Scientist: How does an antibody grip a surface crowded with both positive and negative side chains, all of them comfortable in water? The site lies on an HTH cro/C1-type domain-containing protein from Bacillota.

The target sequence is: MKNLIREKRKELKLSQEELANTAGVTRQTINAIENEKYDPSLKLAFQLAAILHIRVDQLFIFGDERDDQY

The starting antibody Fv is: VH: EVQLVQSGAEVKKPGESLKISCKGSGYDFTVHDIGWVRQMPGKGLEWMGMILTLSGKTYYSEKFKVQVTISADKSISTAYLQWSSLKASDTAMYYCAREADSSDFAYEYWGQGTLVTVSS VL: DIVMTQTPLSLSVTPGQPASISCRSSQSLLHTGGILYLHWYLQKPGQSPQLLIYEASNRASGVPDRFSGSGSGTDFTLKISRVEAEDVGVYYCMQSAVNSYTFGQGTKVEIK

The predicted pose of the binder on its target:
Amino acid sequence: MKNLIREKRKELKLSQEELANTAGVTRQTINAIENEKYDPSLKLAFQLAAILHIRVDQLFIFGDERDDQY
Amino acid sequence: EVQLVQSGAEVKKPGESLKISCKGSGYDFTVHDIGWVRQMPGKGLEWMGMILTLSGKTYYSEKFKVQVTISADKSISTAYLQWSSLKASDTAMYYCAREADSSDFAYEYWGQGTLVTVSS
Amino acid sequence: DIVMTQTPLSLSVTPGQPASISCRSSQSLLHTGGILYLHWYLQKPGQSPQLLIYEASNRASGVPDRFSGSGSGTDFTLKISRVEAEDVGVYYCMQSAVNSYTFGQGTKVEIK
Repeated sequence: MKNLIREKRKELKLSQEELANTAGVTRQTINAIENEKYDPSLKLAFQLAAILHIRVDQLFIFGDERDDQY
Repeated sequence: EVQLVQSGAEVKKPGESLKISCKGSGYDFTVHDIGWVRQMPGKGLEWMGMILTLSGKTYYSEKFKVQVTISADKSISTAYLQWSSLKASDTAMYYCAREADSSDFAYEYWGQGTLVTVSS
Repeated sequence: DIVMTQTPLSLSVTPGQPASISCRSSQSLLHTGGILYLHWYLQKPGQSPQLLIYEASNRASGVPDRFSGSGSGTDFTLKISRVEAEDVGVYYCMQSAVNSYTFGQGTKVEIK
């Protein structure tokens, strides 16, 4: 699932490790989600959205991926 | 083994365009971001900007924001630094660098550098 | 931009003697997680830069323990307990606390 986690956490200067610790998951889990290799549970998706100060439906993008061509 | 391999040295005249490359290997290119660093002859290091390799989002130093374009082609694991019109003052060594494994915000892996010479 | 000021700009050191390099930032580099986004690099003659210290005090992989970093907020120090011939080059601090990174001016370390 396409997402803005890497962009948003870098804006906040959060490492993958810091984000993972705050979300209660491994760094490898955050890395897999960022790289679209693993879809988070609904609970984890809301936790990430809260940590990153963004709505879950803005953090995760389902559907047309052409907008990532900018 | 993580490697960043840059394109070869360039000799150019003022007003010419140039695009130099930085190819990453030994890791998943979209997992780590790439920065560009200038070193003028006999001078220190200057951060130019970086690209988030997954999304293509760029950040620039204020000094370089309108002078260069940073881009990437993730299908070939390559970042680029580009000038539309070179100036003699662009004569420098240009390095690409990848963020560290242990810190997202330090540069651990460096390219060998690309020497760009701009003269009449 | 955050201004990074290094002192001294050059050092001439007898082999086996200690060296100390200071780096001062115009703004705090302390992140909310307690992390200091200050890093040290060495550029040996004719080589690309190499990472020595990340996040103020952590040695990068393969860096000898004679190198140490310390500091807080705006004041940072790199120490070399005993300078060896292979330590010659230019040392740079770099901040990454904001999304416009900056280097210090560099400190040239020479033997003698």

Colleague: Every structure and outcome here is computed, not measured. The prefixes H: and L: mark the binder's heavy and light chains, and unprefixed residues are the target's. Numbering runs sequentially along each chain.

Scientist: Does H:p.Leu52Tyr + L:p.Ile35His retain, exceed or fall short of the starting design's binding?

Colleague: It is predicted to far exceed it, and becomes the working design. H:Leu52 rests against Glu7, whereas the larger tyrosine also reaches Lys10. L:Ile35 only grazes Glu18, but histidine lies against Ser15 and hydrogen-bonds to it. H:Lys57 loses its salt bridge to Glu7. Either replacement could be responsible for the gain.

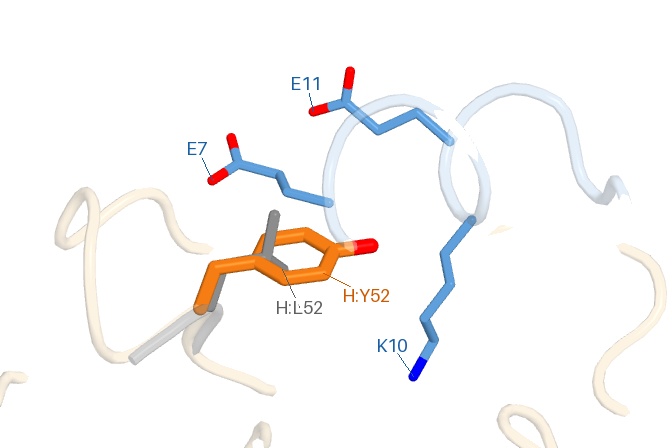
H:p.Leu52Tyr, with the old binder laid onto the new pose, shows the old side chain in gray, the new in orange, and target Glu7, Lys10 and Glu11 in blue. Dashes in these pictures mark polar contacts in a single prediction; a bond that most other predictions lack is treated as absent in the text.

Scientist: How would you rate H:p.Asp104Tyr?

Colleague: Very harmful, by prediction. Aspartate forms salt bridges with Arg6 and Arg9 and contacts Lys10, while tyrosine finds no lasting partner. The bulky ring probably fits poorly here.

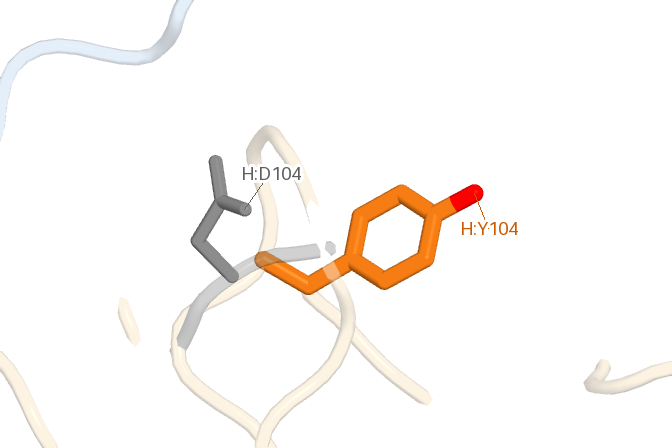
H:p.Asp104Tyr, with the old binder laid onto the new pose and no target residue close enough to draw.

Scientist: Rank H:p.Val31Lys + H:p.Glu99Asp + L:p.Val98Ser against the working design.

Colleague: The mutant is modelled as stronger, and all three replacements are kept. H:Lys31 preserves the backbone hydrogen bond to Arg6 and adds a salt bridge to Glu36, which valine cannot offer. H:Asp99 still pairs with Arg6, and L:Ser98 keeps the backbone bond to Lys13. The new charge pair plausibly helps, but is not tested alone.

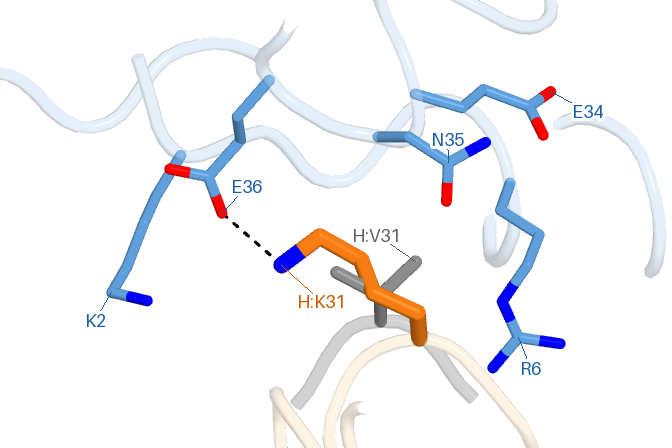
H:p.Val31Lys beside target Lys2, Arg6, Glu34, Asn35 and Glu36.

Scientist: What is the verdict on H:p.Asp104Gln: tighter, looser or the same?

Colleague: Tighter in the prediction, so it joins the working design. The salt bridge to Arg9 becomes a hydrogen bond, and the Lys10 contacts persist. Elsewhere, H:Leu54 and H:Ser55 gain backbone hydrogen bonds to Glu7. A flexible polar side chain seems to serve here without needing a charge.

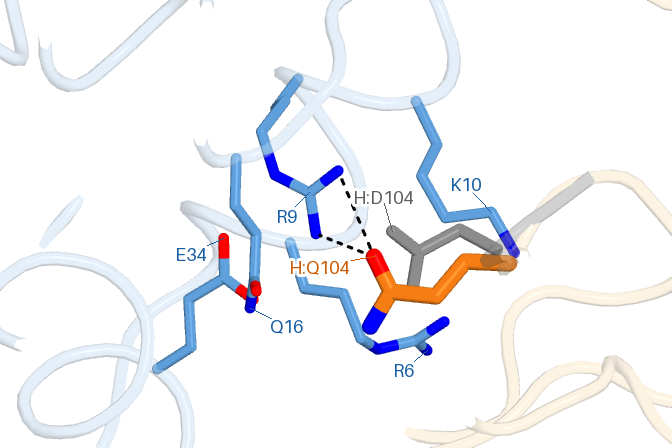
H:p.Asp104Gln among target Arg6, Arg9, Lys10, Gln16 and Glu34.

Scientist: Does H:p.Phe105Leu + L:p.Ala97Ile weaken the interaction?

Colleague: No, predicted binding is essentially unaffected, and the working design stands. Leucine still covers Lys10 and Lys13, though it loses phenylalanine's contact with Leu14. L:Ile97, like alanine, only brushes Lys13.

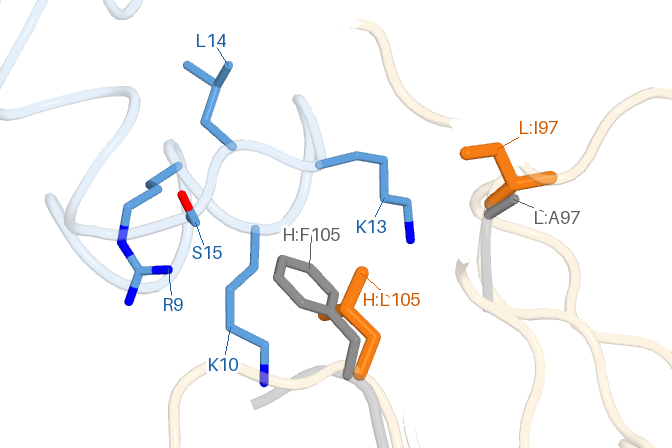
H:p.Phe105Leu + L:p.Ala97Ile near target Lys10, Lys13 and Leu14.

Scientist: Does H:p.Lys31Asp + H:p.Asp99Gln + L:p.Ser98Trp match, exceed or fall short of the working design?

Colleague: It falls far short in predicted binding. No reliable pose emerges, so its contacts are unknown. It removes the charges that paired with Glu36, Arg6 and Lys10, and adds bulk near Lys13; any of these might be costly.

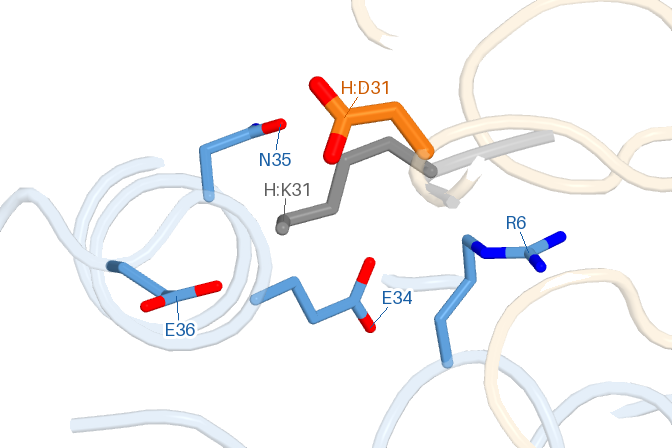
H:p.Lys31Asp, laid onto the earlier design's pose, near target Arg6, Glu34, Asn35 and Glu36.

Scientist: How does L:p.Thr32Ser rate?

Colleague: Most likely neutral, as computed, and it is not kept. Serine hydrogen-bonds to Glu18, which threonine hardly reaches. That bond may merely replace one to water.

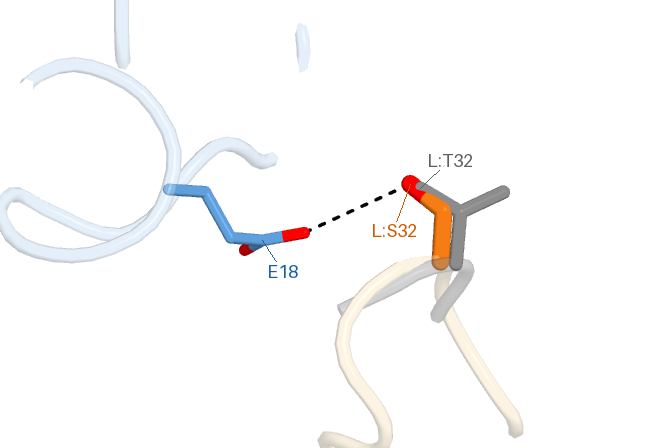
L:p.Thr32Ser beside target Glu18.

Scientist: Which binds more strongly, H:p.Tyr52Thr + L:p.Ser96Gly or the working design?

Colleague: The working design, by a wide predicted margin. Threonine hydrogen-bonds to Glu7 but gives up the ring's packing against Lys10 and Glu11, and H:Tyr59 loses its bond to Glu11. L:Gly96 keeps the backbone bond to Lys13. Lost packing is a likely cause, though glycine could also loosen its loop.

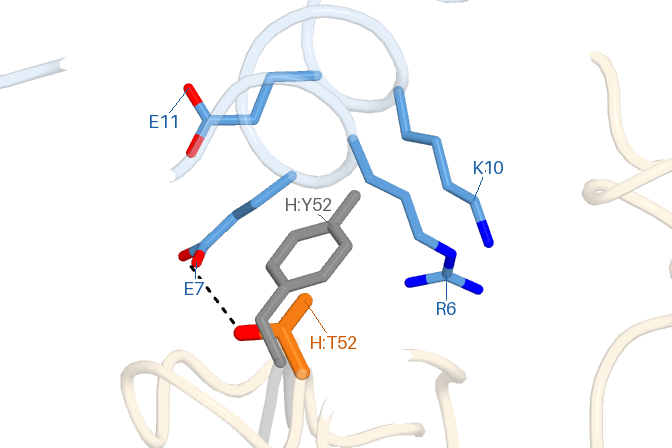
H:p.Tyr52Thr near target Arg6, Glu7, Lys10 and Glu11.

Scientist: Is L:p.Tyr37Val tighter, looser or the same?

Colleague: Much looser, as modelled. Tyrosine lies against Lys13 and hydrogen-bonds to its backbone. Valine, short and without a hydroxyl, does neither, and L:His31 also loses its bond to that backbone. The tyrosine appears to anchor this target loop.

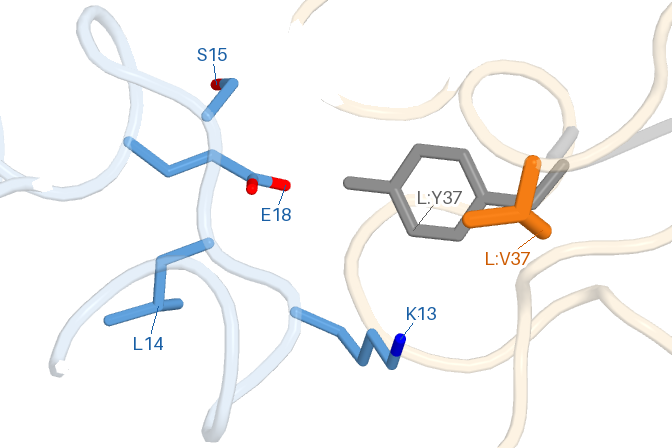
L:p.Tyr37Val near target Lys13, Leu14, Ser15 and Glu18.

Scientist: Does H:p.Ser55Lys + L:p.Ala97Leu weaken the interaction?

Colleague: Yes, it is predicted to weaken it greatly. H:Ser55 bonds to Glu7 through both backbone and hydroxyl, whereas lysine leans on Leu4 instead. L:Leu97 remains at the fringe of Lys13, so the contacts point more toward the heavy-chain replacement.

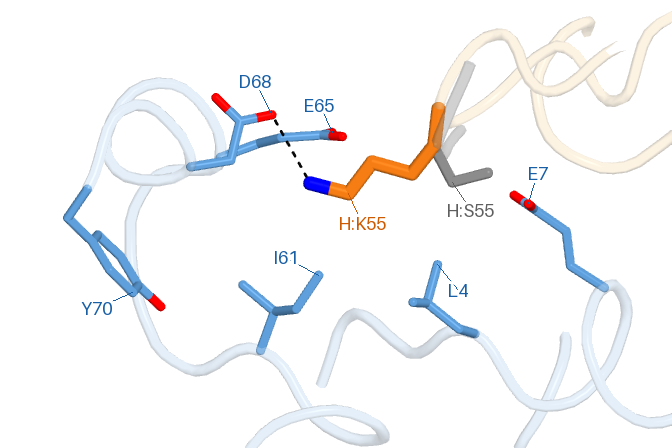
H:p.Ser55Lys with target residues including Leu4, Glu7 and Ile61.

Scientist: Does H:p.Lys31Leu + H:p.Tyr52Gly retain, exceed or fall short of the working design's binding?

Colleague: It is expected to fall short. Leucine keeps the contacts with Arg6, Asn35 and Glu36, except for the salt bridge. Glycine has no ring to spread over Glu7, Lys10 and Glu11. Both losses may matter.

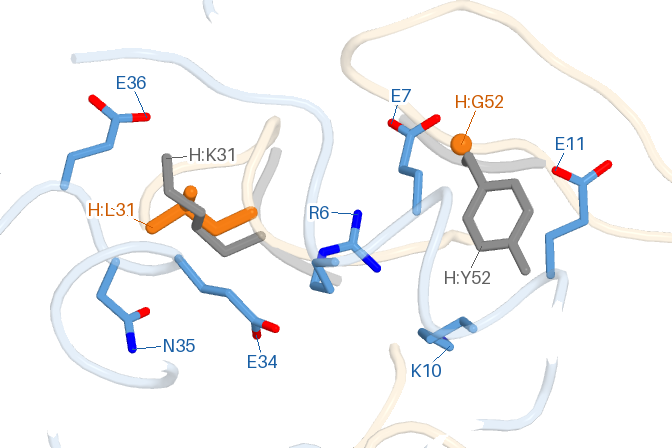
H:p.Lys31Leu + H:p.Tyr52Gly near target Arg6, Glu7, Lys10, Glu11 and Glu36.

Scientist: Rate H:p.Thr53Val + H:p.Asp99Gly + L:p.Gly33Ala.

Colleague: Very harmful to predicted binding. H:Gly99 forfeits the salt bridges to Arg6 and Lys10, and H:Asp33 loses its own to Arg6. L:Ala33 trades a backbone bond to Glu18 for packing, while H:Val53 stays marginal to Glu7. Losing acidic partners for the basic residues is a plausible cause, though it is not isolated.

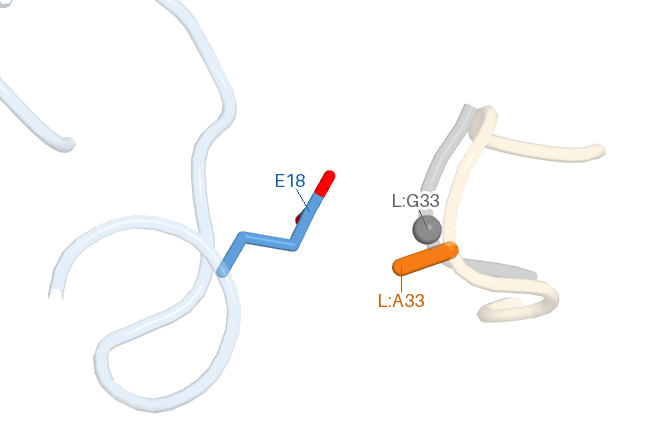
L:p.Gly33Ala beside target Glu18.

Scientist: Rank H:p.Ser55Lys alone against the working design.

Colleague: The working design is computed to bind far more strongly. Lysine again abandons Glu7 for Leu4, and H:Leu54 loses its backbone bond to Glu7. This replacement suffices for a large loss. Despite its opposite charge, lysine apparently suits Glu7 less than a short, well-placed hydroxyl does.

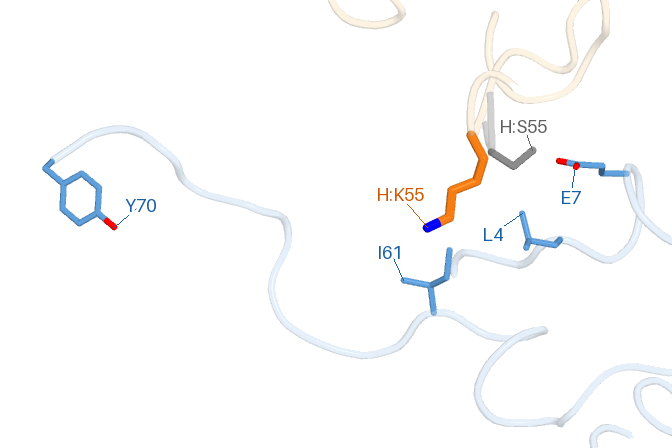
H:p.Ser55Lys near target Leu4, Glu7, Ile61 and Tyr70.

Scientist: What is the verdict on H:p.Gln104Asp + L:p.His35Ile + L:p.Ser98Gly?

Colleague: Looser, by prediction. H:Asp104 bridges to Arg6 and Arg9 but sits near the like-charged Glu34, which may offset the attraction. L:Ile35 loses histidine's hydrogen bond to Ser15, while L:Gly98 keeps the backbone bond to Lys13. This agrees with the earlier preference for H:Gln104.

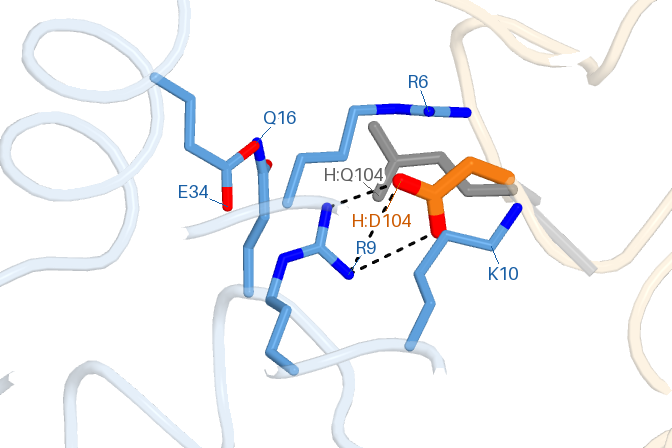
H:p.Gln104Asp among target Arg6, Arg9, Lys10, Gln16 and Glu34.

Scientist: Does H:p.Asp33Thr + H:p.Tyr52Leu weaken the interaction?

Colleague: Yes, sharply in the model. Threonine cannot form aspartate's salt bridges to Arg6 and Lys10, and leucine touches Glu7 and Glu11 but misses Lys10. Both withdraw contacts from Lys10, and their shares cannot be separated.

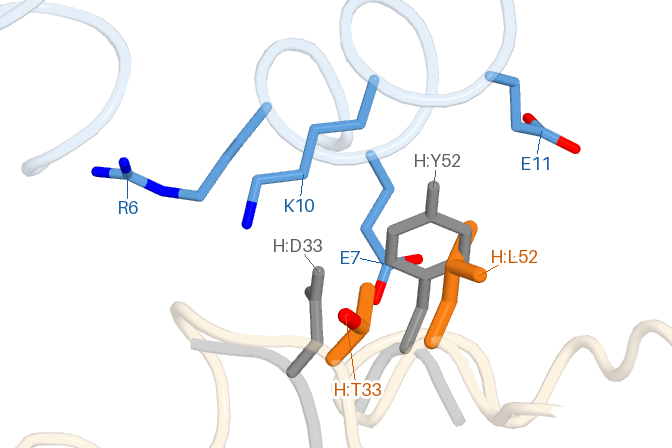
H:p.Asp33Thr + H:p.Tyr52Leu near target Arg6, Glu7, Lys10 and Glu11.

Scientist: Does H:p.Tyr52Trp + H:p.Thr53Tyr + H:p.Gln104Asp match, exceed or fall short of the working design?

Colleague: It is predicted to fall far short. Tryptophan covers the same residues as tyrosine, H:Tyr53 only skims Glu7, and H:Asp104 pairs with Arg6 and Arg9. H:Tyr59 and L:Asn99 each lose a contact with Glu11, but the contacts do not readily explain so large a drop.

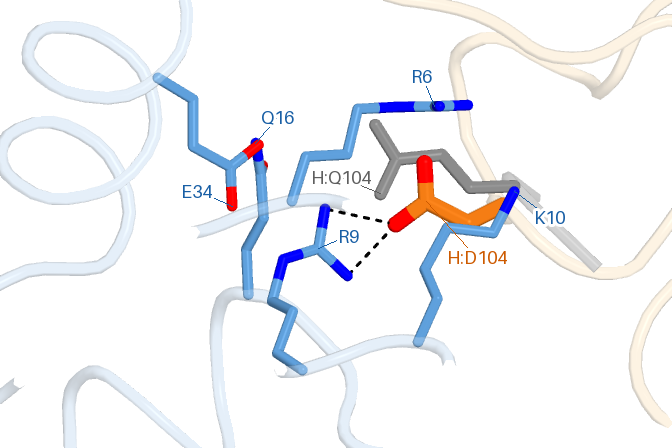
H:p.Gln104Asp beside target Arg6, Arg9, Lys10, Gln16 and Glu34.

Scientist: Which design is best overall?

Colleague: The one carrying H:p.Val31Lys + H:p.Leu52Tyr + H:p.Glu99Asp + H:p.Asp104Gln + L:p.Ile35His + L:p.Val98Ser, predicted to bind far better than the start.

Its sequence is: VH: EVQLVQSGAEVKKPGESLKISCKGSGYDFTKHDIGWVRQMPGKGLEWMGMIYTLSGKTYYSEKFKVQVTISADKSISTAYLQWSSLKASDTAMYYCARDADSSQFAYEYWGQGTLVTVSS VL: DIVMTQTPLSLSVTPGQPASISCRSSQSLLHTGGHLYLHWYLQKPGQSPQLLIYEASNRASGVPDRFSGSGSGTDFTLKISRVEAEDVGVYYCMQSASNSYTFGQGTKVEIK

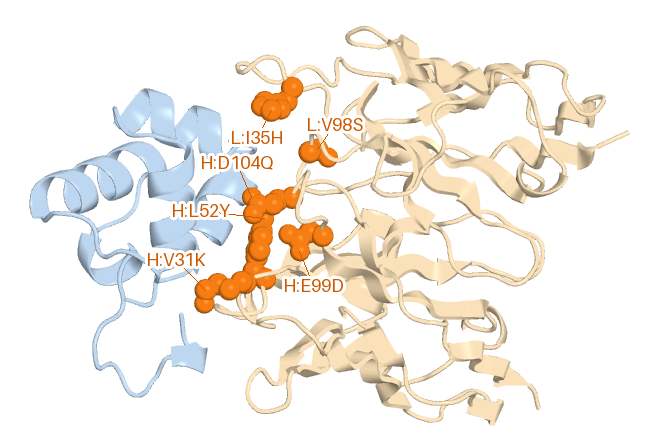
The whole final complex, with the target pale blue, the binder pale orange, and side chains that differ from the start as orange spheres.

Scientist: What does this target want from a binder?

Colleague: The predictions most clearly favor three residues tested singly: small, hydroxyl-bearing H:Ser55 at Glu7, neutral polar H:Gln104 at Arg9 and Lys10, and aromatic L:Tyr37 holding Lys13 and its backbone.

From combined replacements, with less certainty, they favor the acids H:Asp33 and H:Asp99 facing Arg6 and Lys10, positive H:Lys31 facing Glu36, the ring of H:Tyr52 across Glu7, Lys10 and Glu11, and L:His35 hydrogen-bonding to Ser15.

They argue against shrinking those tyrosines, removing those acids, putting a bulky ring in place of H:Gln104, or swapping H:Ser55 for lysine. On this mixed surface, an opposite charge seems to help only where its reach and its neighbours also suit.